The target was the copper resistance protein CopC from Sphingomonadaceae, or possibly one domain of it.

Target sequence: MSEVVEFPMRKLFITSGAVALAAALAPKALLAEARLVGSMPHADTTVSNPSRIVLTFNEPINPASVRAEVFMTGAPHSSAHKGMVGDDHTHRSWFMQDHAPTKIAIVGTQMRRDGKSIMLRFRRPLVEGRYRVDWSAAGHDNRTVTGRFTFKVN

Starting binder sequence: LASIARIYYWYNVNQFQFNNQLRQARNAEDLEDALELIEDLLEELDEMIEEARGAGEGGRQQARLLQRFRQRFRQQRRELLQRIRQAQ

A model of the two together, with the target as the first chain:
Amino acid sequence: MSEVVEFPMRKLFITSGAVALAAALAPKALLAEARLVGSMPHADTTVSNPSRIVLTFNEPINPASVRAEVFMTGAPHSSAHKGMVGDDHTHRSWFMQDHAPTKIAIVGTQMRRDGKSIMLRFRRPLVEGRYRVDWSAAGHDNRTVTGRFTFKVN
Amino acid sequence: LASIARIYYWYNVNQFQFNNQLRQARNAEDLEDALELIEDLLEELDEMIEEARGAGEGGRQQARLLQRFRQRFRQQRRELLQRIRQAQ
């Protein structure tokens, strides 16, 4: 049953070239590429007072290969727009400074027991605002993959 | 239930991370950050031990290994607490 029929490469290709092309057309899941499959906070959700984030991958990850940076990308609320004394365009430069990413210090990193989850700890719970996580990791095949997600804190 | 190999991997990775964090610590606040890390590791170890015990004979080897690692982390926590007291 599991034998040769499900190896279509045995019929169309005998050697290198055709096999290589078939591998290039394989779905990503069959390439065993590391992929972020979950996070806490979940992408594009709003949470309160998180003191850590968790990145969960589809396969075991060596934490030494994981790089993650967390940025606060937006003001705690729209006070930059609303709290300003005007609709004057001079406030646009202040508003643009308020949008400059602020890197959040990560003071601890550990792998969870599933071998697939990396926890990043902050010294203090995150304040209200909008956040972006930029991450990279390498899985079993040493291929580096990257990604990003956002979340809000209220 | 984690395999023996996965338990060693988990332990070795996190032992390395803890040692690095201690090496880089410069003040009491940094030492307290490391304390939170090892407290989380010990909490996860307790859960893994309970899981291994719940598997009966099939988890006996895992439970013994995890208990060894727990003892090592408990010793490191004691030493860290002493350093925190001396830094105050």
């Amino acid at each position: 049953m599991s034998e040769v029929v499900e190896f279509p490469m045995r019929k169309l290709f005998i050697t290198s070239g055709a096999v290589a092309l078939a591998a290039a057309l394989a779905p990503k899941a069959l390439l065993a590429e590391a992929r972020l499959v979950g996070s806490m906070p979940h992408a594009d959700t709003t949470v309160s007072n998180p003191s850590r984030i968790v990145l969960t991958f589809n396969e075991p990850i060596n934490p030494a290969s994981v790089r993650a940076e967390v940025f606060m990308t937006g003001a705690p609320h729209s006070s930059a727009h609303k709290g300003m004394v005007g609709d004057d365009h001079t406030h646009r430069s202040w508003f643009m400074q308020d949008h400059a990413p602020t890197k959040i210090a990560i003071v601890g990193t550990q792998m969870r027991r599933d071998g697939k989850s990396i926890m990043l700890r902050f010294r203090r719970p995150l304040v209200e605002g909008r956040y972006r996580v930029d991450w990279s990791a390498a899985g079993h095949d040493n291929r580096t993959v990257t990604g990003r997600f956002t979340f809000k804190v209220n | 239930l984690a395999s023996i190999a996965r338990i060693y991997y988990w332990y070795n990775v996190n032992q390395f991370q803890f040692n690095n964090q201690l090496r880089q610590a410069r003040n009491a606040e940094d030492l307290e950050d490391a304390l939170e890390l090892i407290e989380d590791l010990l909490e996860e170890l307790d859960e893994m031990i309970e899981e291994a015990r719940g598997a009966g004979e099939g988890g006996r080897q895992q439970a013994r290994l995890l208990q060894r690692f727990r003892q090592r982390f408990r010793q490191q926590r004691r030493e860290l607490l002493q350093r925190i007291r001396q830094a105050q």

All structures and binding outcomes described here were predicted by computation, and none was measured.

## Trial 1: Position 17

With Q17→L in the binder's first helix, predicted affinity rose. Glutamine had only grazed the target's P63, A64 and T109, whereas leucine settled against strand residues T109 and Q110, whose side-chain carbons probably suited its shape and nonpolar character. The binder's F16 also gained contact with the target's A64, although its E47 lost a salt bridge to the target's R113. This variant became the best design so far.

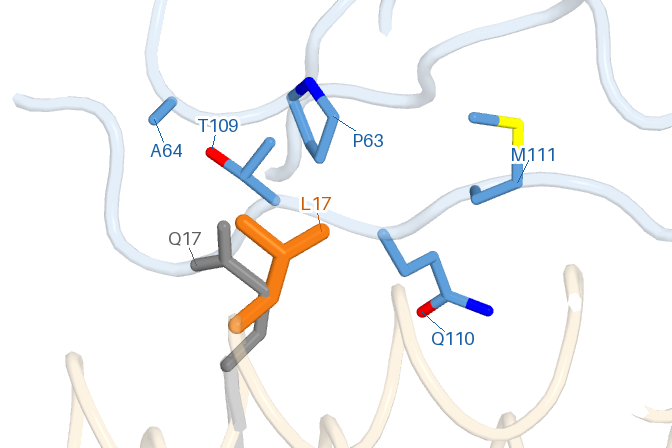
Q17→L near the target's P63, T109 and Q110, with the old side chain gray, the new one orange and target residues blue. The close-ups each come from a single predicted structure, whose polar contacts are dashed; the text goes by what most predictions agree on, which may be fewer bonds.

## Trial 2: Position 29

The replacement E29→Q, in the second helix, was predicted to be neutral. Glutamine still lay against the target's R123 but lacked the charge for a salt bridge. That bridge may have been dispensable, or offset by a new one between the binder's E36 and the target's R121. The replacement was not kept.

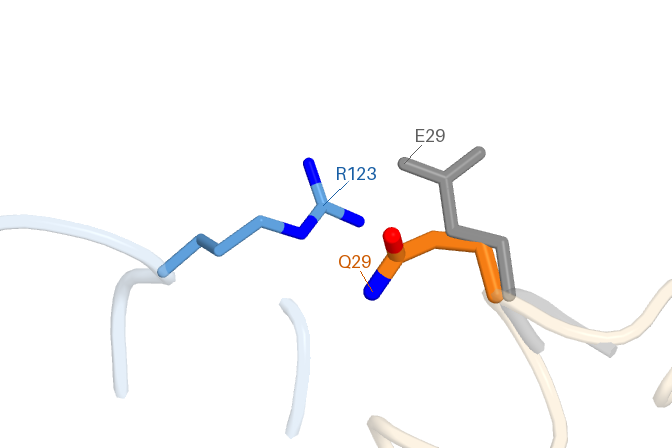
E29→Q beside the target's R123, with the old binder superimposed on the new pose.

## Trial 3: Positions 6, 48 and 51

R6→F + M48→V + E51→K ranked far worse than the best design so far, and the binder could not be placed reliably. Previously, R6 had brushed the target's R113–G115 loop, M48 had rested on R113, and E51 had formed a salt bridge with it. Lysine facing arginine could have turned attraction into repulsion, but the three effects could not be separated.

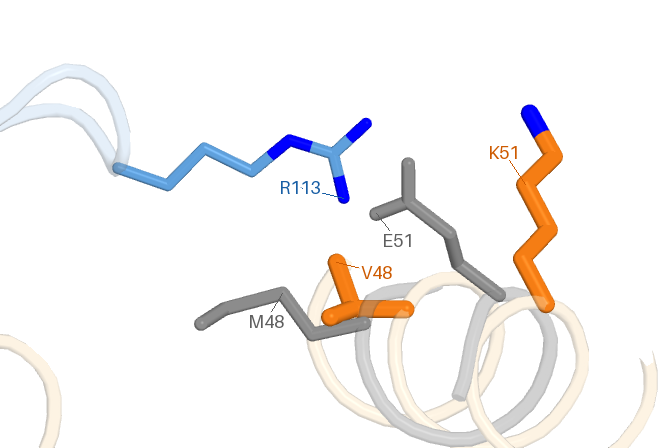
M48→V and E51→K near the target's R113, with the variant overlaid on the earlier design's pose.

## Trial 4: Positions 10, 15 and 48

W10→Y + Q15→K + M48→I left predicted affinity about level and was not adopted. Tyrosine lost tryptophan's hydrogen bond to the backbone of the target's M111, yet lay along M111, R112 and R113. Isoleucine took over methionine's contact with R113, and neither residue at position 15 engaged the target consistently. Preserving aromatic and nonpolar contact with the loop apparently sufficed.

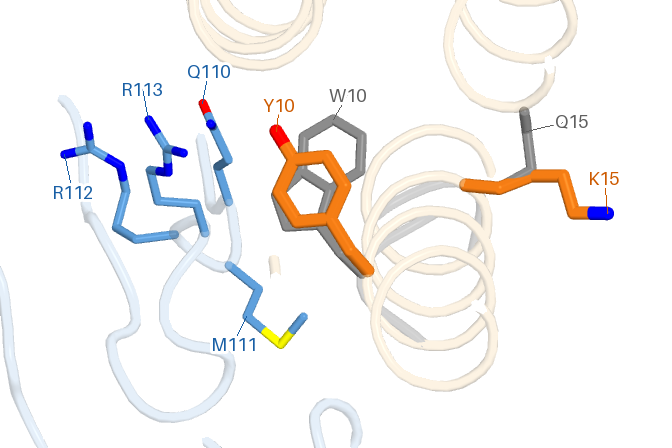
W10→Y and Q15→K with the target's Q110–R113, the old binder superimposed on the new pose.

## Trial 5: Positions 9, 16 and 48

The combination Y9→D + F16→W + M48→A was predicted to be highly deleterious, and no dependable complex emerged. Y9 had nestled against the target's P60, M111 and G115 while hydrogen bonding to the I61 backbone. F16 had touched A64, and M48 had touched R113. A small, charged aspartate seemed a poor match for the largely nonpolar surroundings of Y9, though the bulkier tryptophan or shorter alanine could also have mattered.

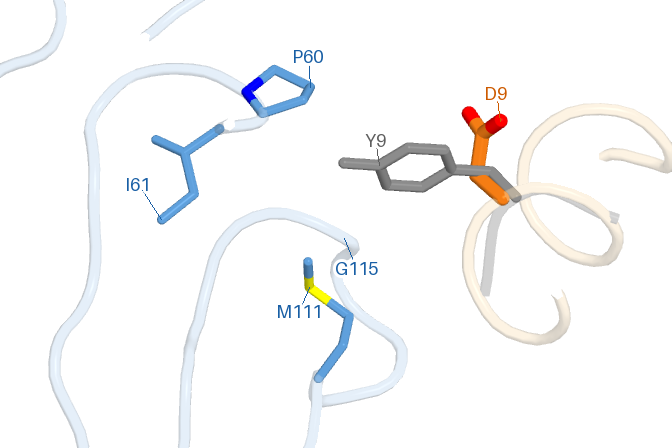
Y9→D near the target's P60, I61, M111 and G115, with the variant overlaid on the earlier design's pose.

## Trial 6: Position 4

I4→V was predicted to be harmless. Neither side chain, early in the first helix, made lasting contact with the target, so trimming one carbon presumably mattered little. The best design so far kept its isoleucine.

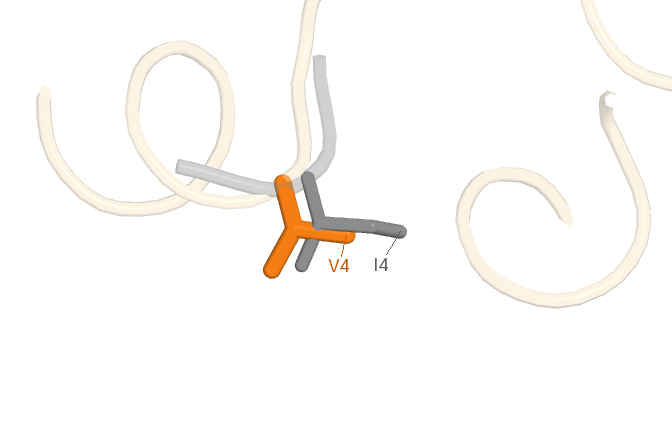
I4→V, with no target residue close enough to be drawn.

## Trial 7: Position 10

On its own, W10→Y ranked about the same as the best design so far. Tyrosine again gave up the hydrogen bond to the target's M111 backbone while covering M111, R112 and R113. This suggested that a ring lying along the long methionine and arginine side chains could compensate for that bond. Tryptophan was retained.

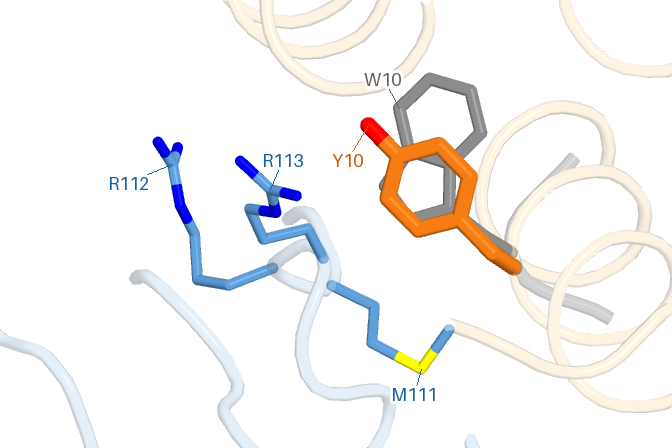
W10→Y beside the target's M111, R112 and R113.

## Trial 8: Position 17

The modelled interaction got weaker with L17→I. Isoleucine held on to the target's T109 but no longer reached Q110. The two residues are isomers, so shape was the likely cause: isoleucine branches next to the backbone, whereas leucine carries its fork one carbon farther out.

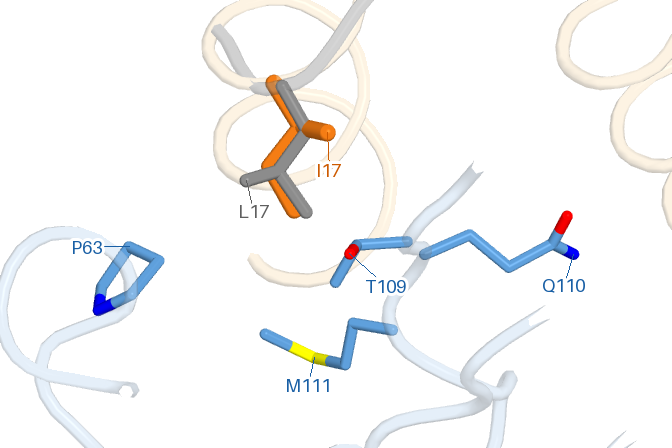
L17→I near the target's P63, T109, Q110 and M111.

## Trial 9: Position 47

Predicted affinity fell with E47→K in the second helix. Both residues only skimmed the target's R113, so direct contacts explained little. The binder's nearby E44, however, exchanged its hydrogen bond to the R113 backbone for a salt bridge with that residue. A positive charge near this arginine-rich loop may have disturbed the fit.

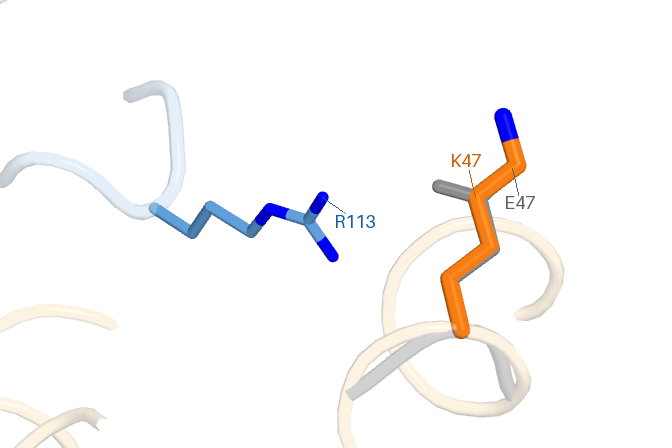
E47→K near the target's R113, with the old binder superimposed on the new pose.

## Trial 10: Positions 13, 32 and 50

V13→S + E32→Q + E50→Q ranked better. Serine touched the target's P63 and M111 just as valine had, and positions 32 and 50 stayed clear of the interface. Elsewhere, the binder's L17 gained contact with the target's P63, W10 with R112, and E36 formed a salt bridge with R121. The smaller serine may have let the first helix sit more snugly, but removing two negative charges could also have contributed. All three were carried forward in the new best design so far.

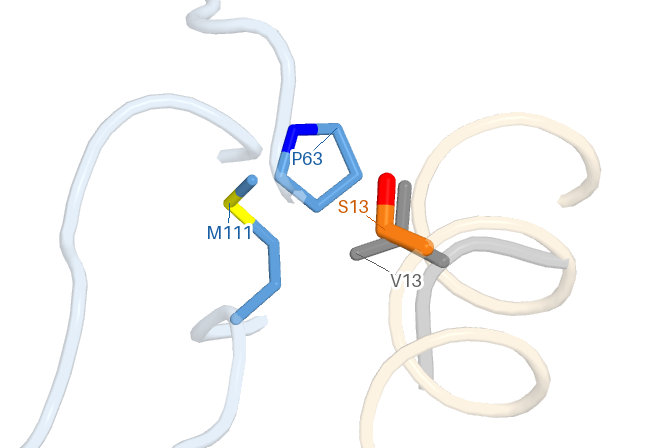
V13→S beside the target's P63 and M111.

## Trial 11: Positions 6, 17 and 40

With R6→T + L17→T + D40→F, the modelled interaction became much weaker. Threonine at position 6 still met the target's D114, but at position 17 it kept T109 and lost P63 and Q110. Phenylalanine at position 40 leaned on Q110 and M119 in place of aspartate's salt bridge to R121. The poorer fit at 17 and the lost charge pairing at 40 were both plausible causes.

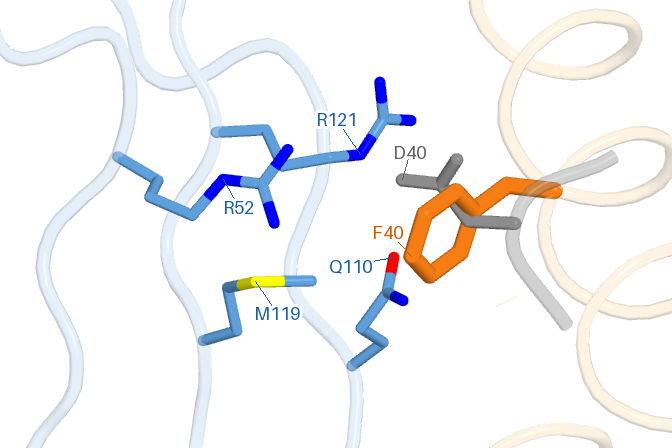
D40→F among the target's R52, Q110, M119 and R121.

## Trial 12: Positions 9, 37 and 40

Y9→F + L37→H + D40→E was predicted to be neutral overall and was set aside. Phenylalanine preserved the ring's contacts with the target's P60, M111 and G115, losing the hydrogen bond to I61. Histidine stayed against Q110 and added a hydrogen bond to the T109 backbone, while the longer glutamate paired with R52 instead of R121. Each position seemed to keep its main role, although small gains and losses could have cancelled.

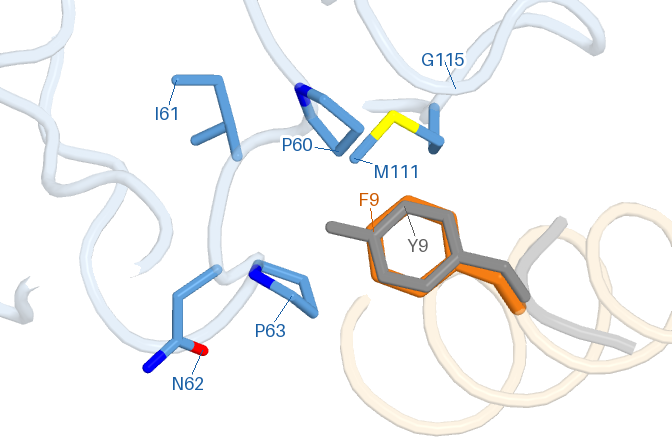
Y9→F near the target's P60–P63, M111 and G115.

## Trial 13: Positions 6, 10 and 37

R6→A + W10→D + L37→M was predicted to be harmful. Alanine still touched the target's D114, and methionine still touched Q110. Aspartate at position 10 formed hydrogen bonds to the R113–G115 backbone, but gave up tryptophan's bond to M111 and its ring contact with R113. The binder's E44 and M48 also lost their hold on R113. The new polar contacts apparently did not repay these losses, though W10→D was not tested alone.

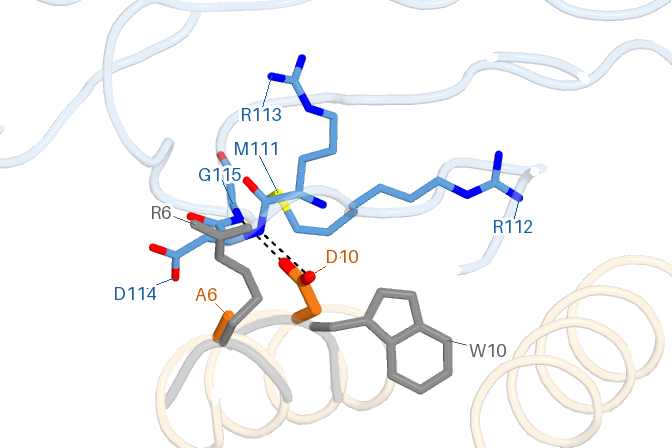
W10→D and R6→A along the target's M111–G115, with the old binder superimposed on the new pose.

## Trial 14: Position 17

By itself, L17→T ranked worse than the best design so far. Threonine again reached only the target's T109, losing P63 and Q110, and the binder's F16 also slipped off P63. Like isoleucine, it branches near the backbone and probably could not span the site. The drop was smaller than in trial 11, suggesting that R6→T, D40→F or both had added harm there.

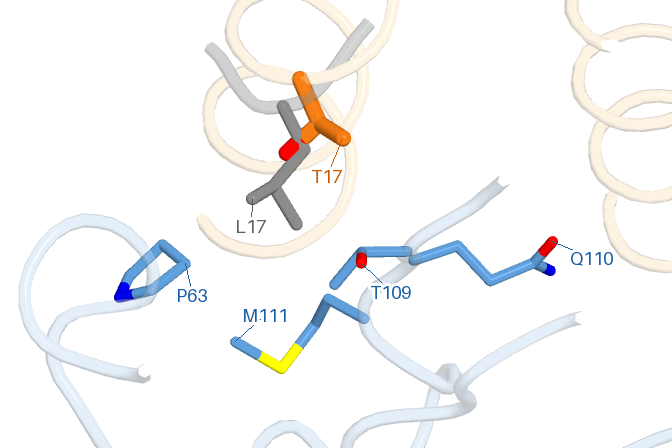
L17→T near the target's P63, T109, Q110 and M111.

## Trial 15: Positions 6, 9 and 10

R6→G + Y9→F + W10→Y lowered predicted affinity. Glycine lost contact with the target's D114. Both rings kept their partners but lacked the hydrogen bonds to the I61 and M111 backbones. In the second helix, L41 parted from the target's Q110, and E44 traded its R112 salt bridge and R113 backbone bond for a bridge to R113. Each aromatic replacement had been tolerated in other variants, so helix-loosening glycine or the loss of both ring hydrogen bonds together may have been responsible.

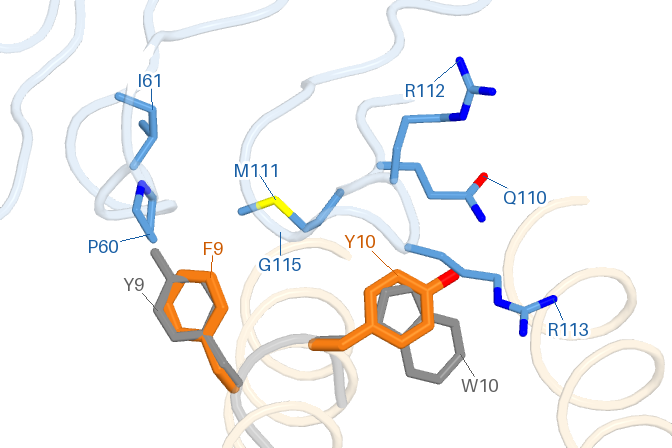
Y9→F and W10→Y with the target's P60, I61, Q110–R113 and G115.

## Trial 16: Positions 17, 21 and 30

Predicted affinity fell sharply with L17→E + Q21→E + D30→G, and the binder's position became uncertain. L17 had spanned the target's P63, T109 and Q110, Q21 had hydrogen bonded to the V107 backbone, and D30 had only grazed R123. Placing two acids against this uncharged stretch was probably unfavorable, and glycine may have loosened the second helix, but no single cause was established.

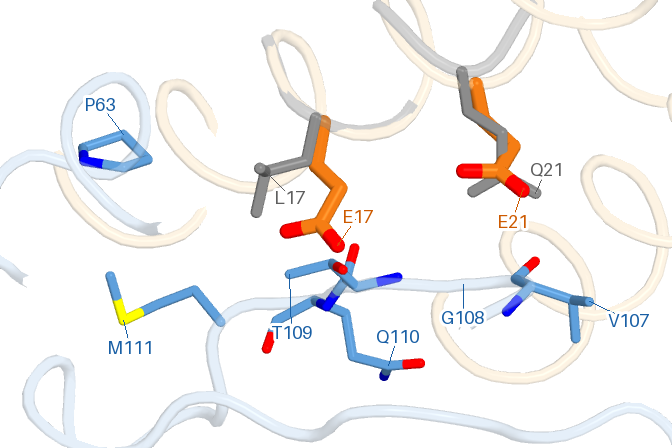
L17→E and Q21→E near the target's P63 and V107–M111, with the variant overlaid on the earlier design's pose.

## The overall result

The best design came from trial 10 and carried V13→S + Q17→L + E32→Q + E50→Q. It ranked far better than the start, and its interface was predicted with confidence.

Final binder sequence: LASIARIYYWYNSNQFLFNNQLRQARNAEDLQDALELIEDLLEELDEMIQEARGAGEGGRQQARLLQRFRQRFRQQRRELLQRIRQAQ

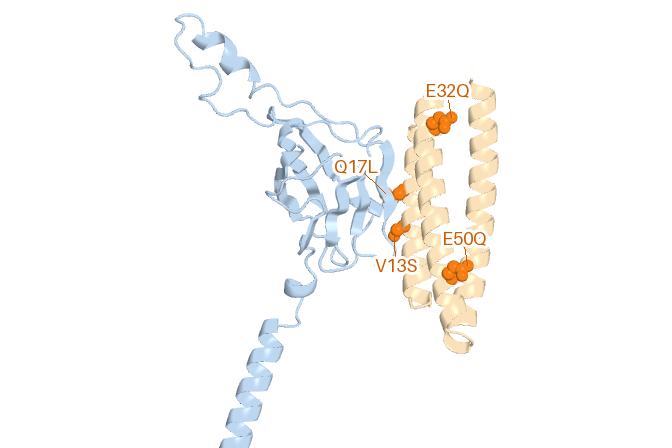
The final complex, with the target pale blue, the binder pale orange and side chains that differ from the start as orange spheres.

On the binder's first helix, the predictions favored leucine at 17, spanning the target's P63, T109 and Q110, and aromatic rings at 9 and 10, flanking M111. Serine suited position 13, though it was never tested alone. R6, N14, F16 and Q21 completed this face, meeting the target's D114, M111, P63–A64 and V107 respectively.

On the second helix, they favored acids facing the target's arginines: D33 at R123, E36 and D40 at R121, E44 at R112, and E51 at R113. Not all were tested, and the charge at 29 appeared optional. The binder's L37 and L41 covered the target's Q110, while methionine or isoleucine at 48 covered R113.

The predictions argued most directly against side chains that branch near the backbone at 17 and against lysine at 47. Combined replacements also cautioned against acids at 9, 10, 17 or 21, removing the acid at 40 or 51, replacing R6, and putting glycine in the helices.